Interviewer: What is the starting design, and how does it sit?

Designer: It is a 69-residue minibinder that meets its target, an SMI1/KNR4 family protein from Bacteroidota, with two strands, two helices and their loops. All structures and binding changes here are computed, and none is confirmed by measurement.

Interviewer: The target sequence is: MDVEKLFDEIDGKPQELTEDNLIKFQNEWNLPLSDVEIDDLKKNDIKPSYWTDKTYGEWKPKKFEDWTFPKGNFPKEFIELIKGYSGCCFIKGEREFSIFAPNELRKMNIAYELPEYIDGAVSFGLDGSGNHIIFDMRPEDKDTEYKIYGVHSSYLEWEGAKLIANDFREFINGTENIDELVNG

The starting binder is: GRRRVRTRSDDEPGYYRVALEDEDGNEASMRISARELREVMAPARRRTGARGTRELLYEALLAYYEQQQ

Predicted starting complex, target first:
Amino acid sequence: MDVEKLFDEIDGKPQELTEDNLIKFQNEWNLPLSDVEIDDLKKNDIKPSYWTDKTYGEWKPKKFEDWTFPKGNFPKEFIELIKGYSGCCFIKGEREFSIFAPNELRKMNIAYELPEYIDGAVSFGLDGSGNHIIFDMRPEDKDTEYKIYGVHSSYLEWEGAKLIANDFREFINGTENIDELVNG
Amino acid sequence: GRRRVRTRSDDEPGYYRVALEDEDGNEASMRISARELREVMAPARRRTGARGTRELLYEALLAYYEQQQ
Repeated sequence: MDVEKLFDEIDGKPQELTEDNLIKFQNEWNLPLSDVEIDDLKKNDIKPSYWTDKTYGEWKPKKFEDWTFPKGNFPKEFIELIKGYSGCCFIKGEREFSIFAPNELRKMNIAYELPEYIDGAVSFGLDGSGNHIIFDMRPEDKDTEYKIYGVHSSYLEWEGAKLIANDFREFINGTENIDELVNG
Repeated sequence: GRRRVRTRSDDEPGYYRVALEDEDGNEASMRISARELREVMAPARRRTGARGTRELLYEALLAYYEQQQ
């Protein structure tokens, strides 16, 4: 894949991923939450000052011990892209998106709470309008040809998700603005 | 003019920077967590049945912004 010819514009500084970091990413991205991760999440899971039971219902802490991550392997083209272009923004036609660096992808999925709200999704990037770009890893057959959805953080549920592409190759060749597809 | 909402990722994971622009071009900006963004929107969606229209997002975030002042 010739990434420089695929996109109209690439913004950011390309960085090569070491083989050690790629192996670490592939082995660790979907591990169950560690005790340290759970402790950190619990420290920040405090009833917000804006929360009133009349508006939002009774406050209940989340059960981070119940969070799971999908099992599966990432598509070849996604691995190829993150090996040289992690942290870049890509533009093709009206489509603009950024991908998470391999060492950040797990942290981003945790920080944006995808396991809590949209089970089976793995966010691999954002479009700059509040939409996550996700692999749908719900299928029982662990395949790398996952459908690609967009979903806004304000409606982070499968009901709010919009099909963007039937696989990652189709996604990186697409030109339609993601925010228009999801929220338009 | 028209009302607009722009939502950009923040440098801190799990946060966004939001800009709300009213019809006169006045802008309010805030930093909001993804959790807050989802929680602020959930009651409005339940009341209206709307599925995340930009207008609903603007109104909910403006109310949230004004509450924080």

What touches what?

Designer: The binder's strands lie against target Tyr112, Ser129, Gly130 and Ser153. Its first helix runs past target Tyr50, Trp51, Tyr56, Tyr117 and Ser154, and its second reaches Asp179. Every change is in the binder, and each variant is compared with the reference, the best design so far.

Interviewer: In the first helix, Glu39 rests against target Tyr50 and Trp51. Does E39N weaken or strengthen the grip?

Designer: Neither, the predicted grip is essentially unchanged. Asn39 hydrogen-bonds to target Tyr50, while binder Tyr64 loses touch with that ring, perhaps an even trade.

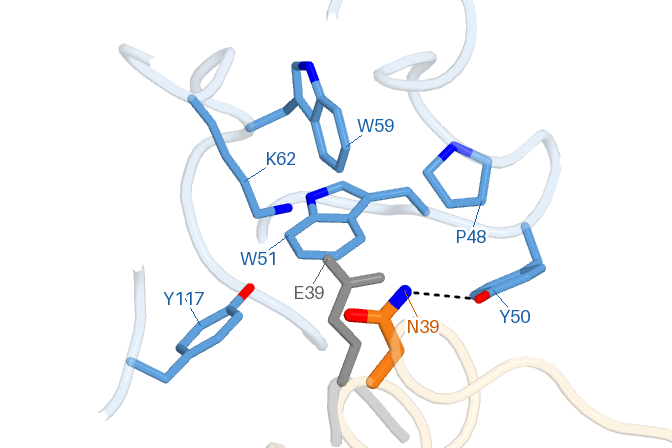
E39N near target Tyr50 and Trp51, with the old side chain gray, the new one orange and target residues blue. The close-ups each come from a single predicted structure, whose polar contacts are dashed; the discussion ignores those that don't recur across predictions.

Interviewer: In that helix, Arg35 pairs with target Asp45 and Glu113, Leu37 touches Ser153 and Ser154, Pro43 meets Thr55 and Tyr56, and Arg45 contacts Ser154 and Tyr155. What do R35W, L37Q, P43A and R45K together do to affinity?

Designer: They reduce predicted affinity. Trp35 finds target Pro48, Trp51 and Trp59 but gives up the salt bridges. That may outweigh new bonds from Gln37 and Lys45, though no change is isolated.

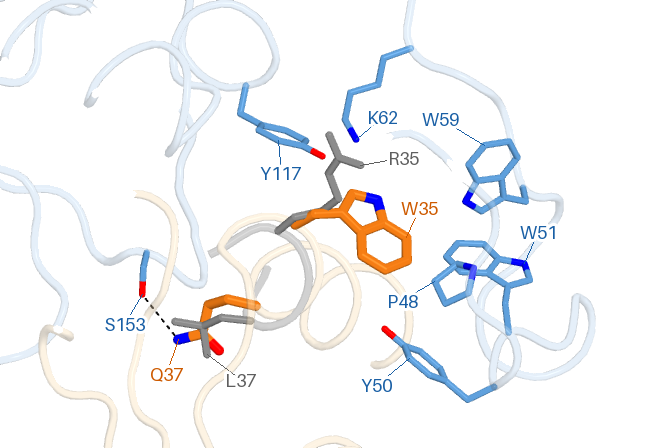
R35W and L37Q near target Trp51, Trp59 and Ser153.

Interviewer: Tyr16, on the second strand, lies against target Tyr112 and Gly130 and hydrogen-bonds to His132 and Ser153. Glu36 touches target Tyr50. Does a variant with Y16I, E36M, P43W and R45F bind less well than the reference?

Designer: Yes, far less well in the prediction. No reliable pose emerges, so contacts cannot explain it.

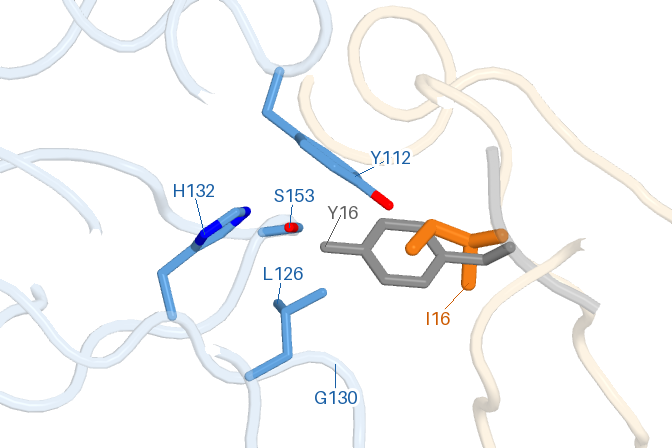
Y16I near target Tyr112, His132 and Ser153, with the variant laid onto the earlier pose.

Interviewer: Ser9, on the first strand, grazes target Leu126. Is binding worse or better with S9A?

Designer: Neither; predicted binding is unchanged. Alanine only brushes target Tyr112 and Leu126, so the hydroxyl probably contributes little.

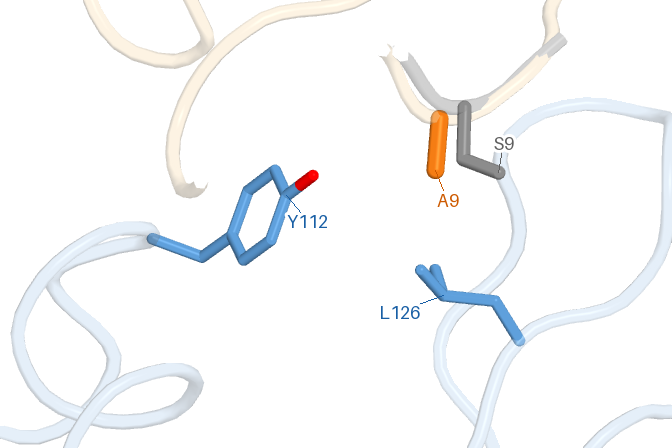
S9A near target Tyr112 and Leu126.

Interviewer: Consider Y16G alone, removing the ring beside target Tyr112 and Ser153. Does it raise, lower or preserve binding?

Designer: It sharply lowers predicted binding. Glycine makes no lasting contact, and binder Thr7 loses its backbone bond to target Gly130. Glycine probably leaves a gap and may loosen the strand.

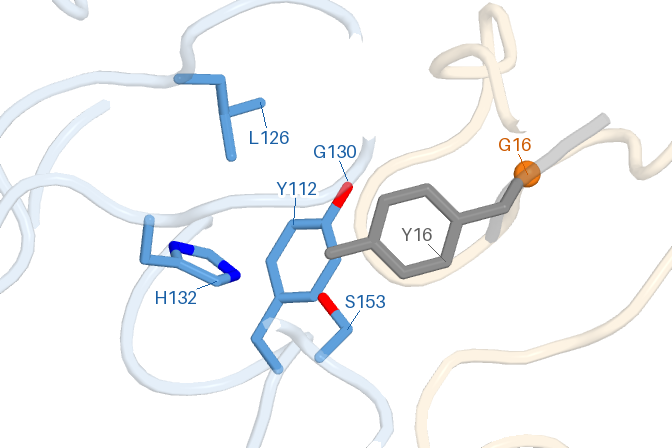
Y16G near target Tyr112, His132 and Ser153.

Interviewer: E36D shortens the helix residue leaning on target Tyr50. Does the grip weaken or strengthen?

Designer: The modelled grip strengthens, making this the reference. Asp36 both touches and hydrogen-bonds to target Tyr50, and binder Val40 joins it there, although some polar contacts elsewhere lapse. The shorter side chain may hold its carboxylate more steadily against the tyrosine hydroxyl.

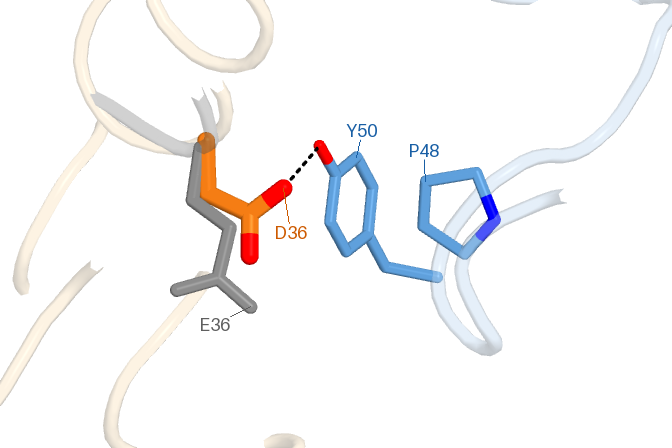
E36D near target Pro48 and Tyr50.

Interviewer: Arg8 skims target Gly128, and Arg38 lies on Tyr117 and pairs with Glu157. What happens to affinity with R8M and R38V, plus Y16S and R35Y at the sites already discussed?

Designer: Predicted affinity falls. Ser16 scarcely reaches target Ser153, and Tyr35 and Val38 keep some packing but cannot form salt bridges. Any of these losses could matter.

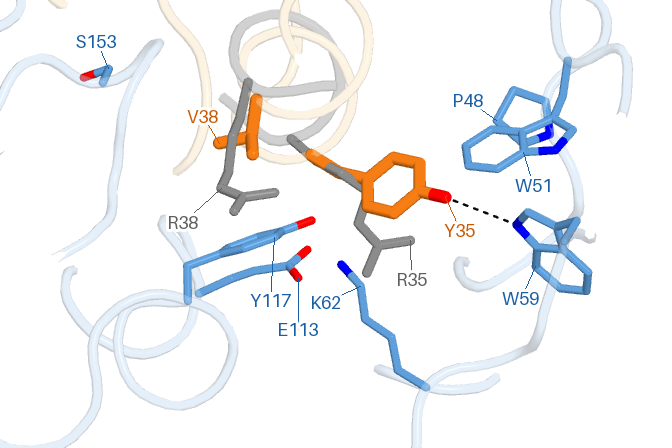
R35Y and R38V near target Trp59, Glu113 and Tyr117.

Interviewer: Glu59, in the second helix, has no lasting target contact. Does E59N bind less well?

Designer: No, it is predicted to bind just as well. Asparagine also stays clear of the target, which probably explains the tolerance.

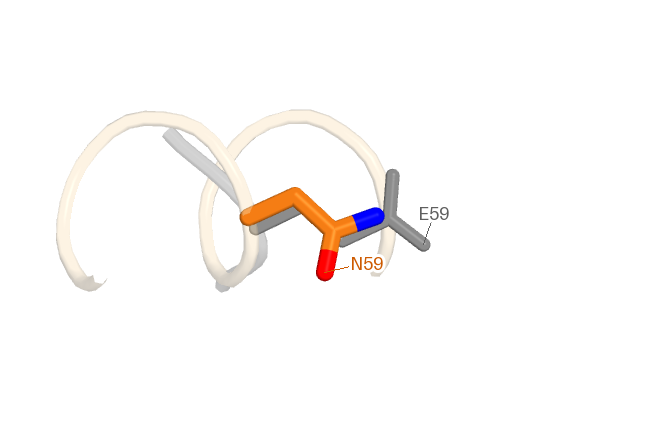
E59N, with no target residue close enough to draw.

Interviewer: Asp36 holds target Tyr50, and Arg38 holds Glu157. In the second helix, Arg54 pairs with target Asp179, and Leu57 grazes His152 and Ser154. Is binding worse or better with D36Y, R38K, R54K and L57K?

Designer: Far worse, as computed. Without a dependable pose, the cause remains open.

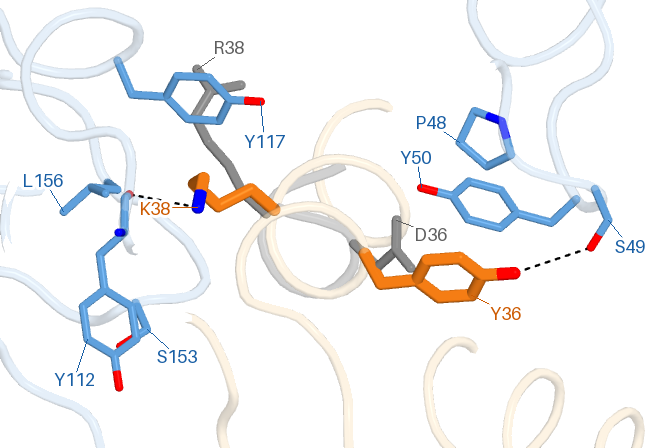
R38K and D36Y near target Tyr50 and Tyr117.

Interviewer: In this reference, Glu39 touches target Trp51, pairs with Lys62 and hydrogen-bonds to Tyr117. Does E39R raise, lower or preserve binding?

Designer: It greatly lowers predicted binding. Arg39 pairs with target Asp45, which binder Arg35 loses, and sits near the positive Lys62. Since neutral asparagine is tolerated, repulsion and competition are likelier causes than losing the acid.

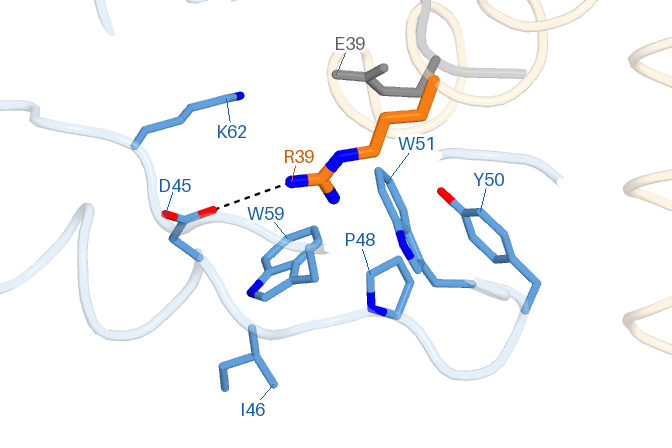
E39R near target Asp45, Trp51 and Lys62.

Interviewer: Arg6 has no stable target contact, Tyr16 still bonds to target His132 and Ser153, Glu39 pairs with Lys62, and Pro43 meets Thr55 and Tyr56. Do R6K, Y16L, E39N and P43A weaken or strengthen the grip?

Designer: They strengthen the predicted grip, and all four enter the reference. Leu16 touches target Ser153, Asn39 bonds to Tyr50, and Ala43 keeps Tyr56. Binder Thr7 gains hydrogen bonds to target Ser129 and His152. Leucine may let the strands settle differently, and alanine suits a helix better than proline, but no single change can take credit.

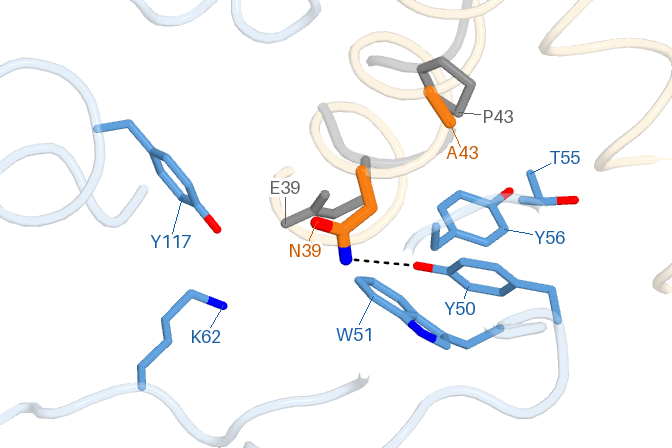
E39N and P43A near target Tyr50, Trp51 and Tyr56.

Interviewer: Ala43 now touches target Tyr56. What does A43Q do to affinity?

Designer: It leaves predicted affinity alone. Glutamine reaches target Thr55 too, so there seems to be room, but little reward for filling it.

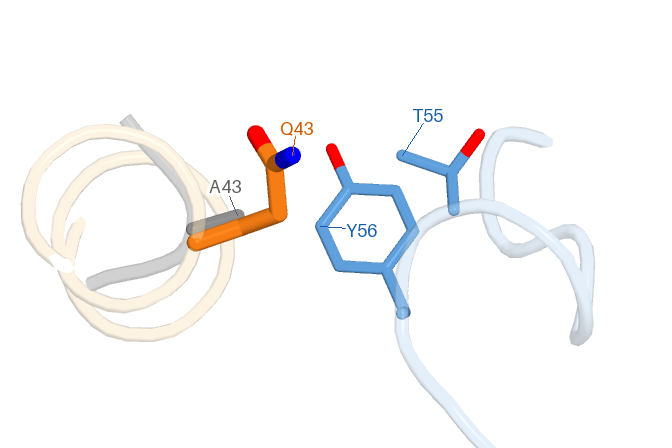
A43Q near target Thr55 and Tyr56.

Interviewer: Arg8 skims target Gly128 and Ser129, Leu16 touches Ser153, the loop's Arg51 pairs with Glu159, and the second helix's Gln67 meets Tyr50. Does a variant with R8H, L16S, R51Y and Q67F bind less well?

Designer: Yes, less well by prediction. Phe67 touches target Ser49 and Tyr50, but Ser16 and Tyr51 lose contact, and binder Thr7 loses its hydrogen bonds. A small residue at 16 is again a suspect.

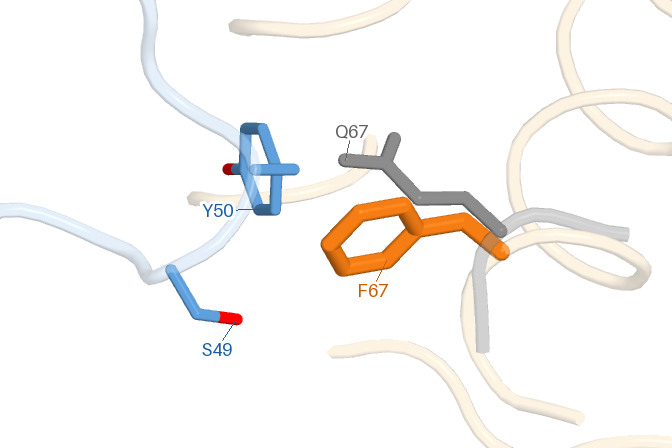
Q67F near target Ser49 and Tyr50.

Interviewer: Ala34, in the first helix, touches target Tyr112. Asp36 bonds to target Tyr50, Arg45 to the Ser154 backbone, and Arg51 to Glu159. Is binding worse or better with A34V, D36E, R45I and R51M?

Designer: Worse, in the model. Val34 adds contact with target Ser153, but the other three keep only packing. Reversing the helpful E36D plausibly contributes.

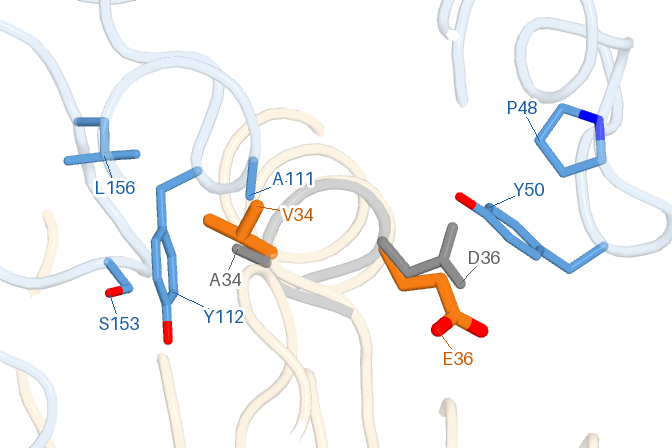
A34V and D36E near target Tyr50, Tyr112 and Ser153.

Interviewer: Consider G14P, A19T, V40N and T48D. The loop's Gly14 bonds through its backbone to target Tyr112, Val40 grazes Tyr50 and Tyr56, and Ala19 and Thr48 have no lasting contact. Is binding raised, lowered or preserved?

Designer: Preserved, computationally. Pro14 rests on target Ala111 and Tyr112, and Asn40 bonds to Tyr56. Lost backbone bonds to target Tyr112 may offset these gains.

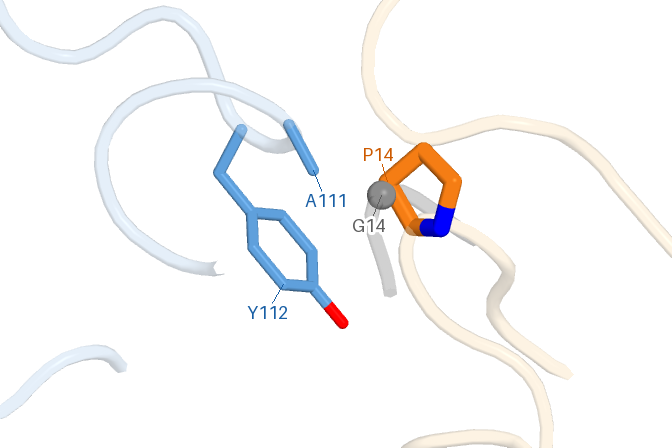
G14P near target Ala111 and Tyr112.

Interviewer: In the same loop, Pro13 sits on target Met108. Does P13I weaken or strengthen the grip?

Designer: It weakens the predicted grip. Ile13 lands on a different patch, target Glu37, Asp40, Leu41 and Ile110, while binder Tyr15, Leu16 and Asn39 lose contacts. Proline's rigidity may keep the loop in position.

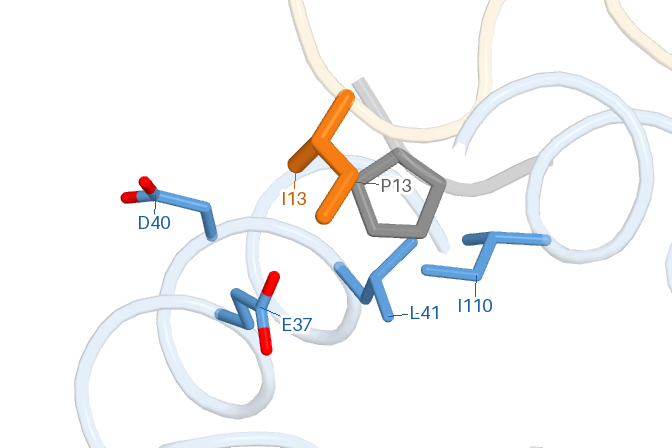
P13I near target Glu37, Asp40, Leu41 and Ile110, with the old binder laid onto the new pose.

Interviewer: Asn39 bonds to target Tyr50, Arg47 brushes Thr55, Arg51 pairs with Glu159, and Glu59 stays clear. What do N39E, R47A, R51A and E59R do to affinity?

Designer: Predicted affinity stays about level. Glu39 regains target Lys62 and Tyr117, and the other three make no lasting contact. The salt bridge to target Glu159 looks dispensable, or its loss is compensated.

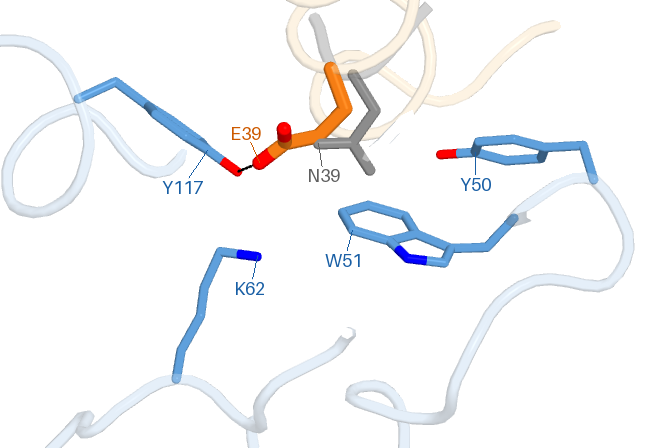
N39E near target Tyr50, Lys62 and Tyr117.

Interviewer: Ser9 grazes target Leu126, Glu12 brushes Tyr112, Gly14 bonds to that tyrosine, and Leu37 touches Ser153 and Ser154. Does a variant with S9I, E12F, G14Y and L37T bind less well?

Designer: Yes, it is expected to bind far less well. Tyr14 reaches target Met108 and Ala111, and Phe12's backbone bonds to Tyr112, but Thr37 loses Ser153, and binder Thr7 and Tyr15 each lose a hydrogen bond. Bulk may distort the loop, though the changes cannot be separated.

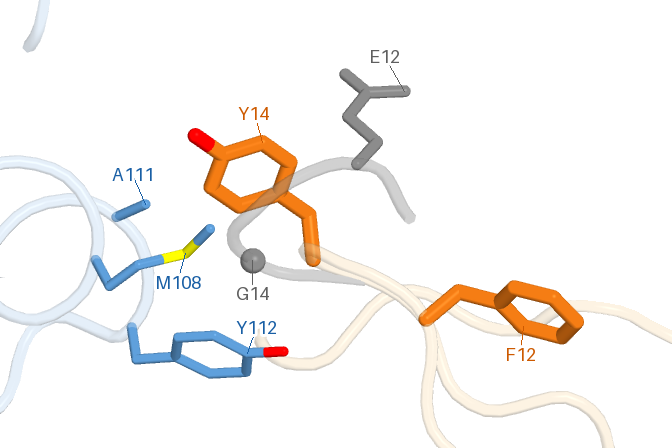
G14Y and E12F near target Met108, Ala111 and Tyr112.

Interviewer: Which design comes out best?

Designer: The one carrying R6K, Y16L, E36D, E39N and P43A, predicted to bind far better than the start.

Its sequence is: GRRRVKTRSDDEPGYLRVALEDEDGNEASMRISARDLRNVMAAARRRTGARGTRELLYEALLAYYEQQQ

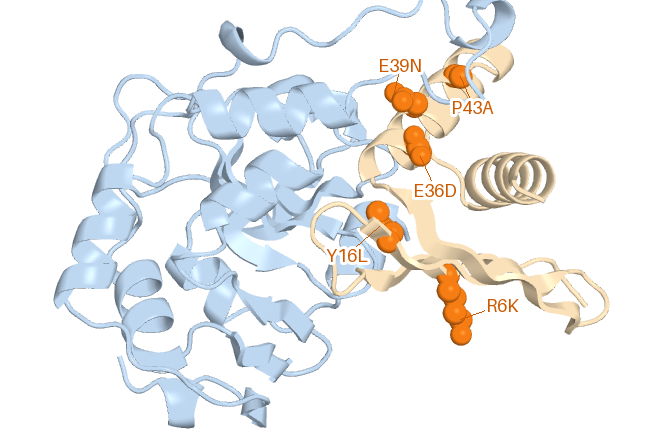
The final complex, target pale blue and binder pale orange, with side chains that differ from the start as orange spheres.

Interviewer: So what does this target want from a binder?

Designer: The predictions favor a short acid at binder position 36, hydrogen-bonded to target Tyr50, with asparagine or glutamate at 39. They favor a substantial side chain at 16, leucine or tyrosine, against target Ser153, and proline at 13 by Met108.

Binder Thr7 and the backbone at 14 and 15 supply further hydrogen bonds, and Leu37 covers target Ser153 and Ser154. Arginines at 35, 38 and 54 meet the target's acids and look worth keeping, though they change only in groups. Binder positions 9, 43 and 59 allow some variation.

The predictions argue against glycine at 16, isoleucine at 13 and arginine at 39, beside target Lys62. More tentatively, they discourage serine at 16, crowding the loop near target Tyr112, and trading polar bonds for hydrophobic bulk.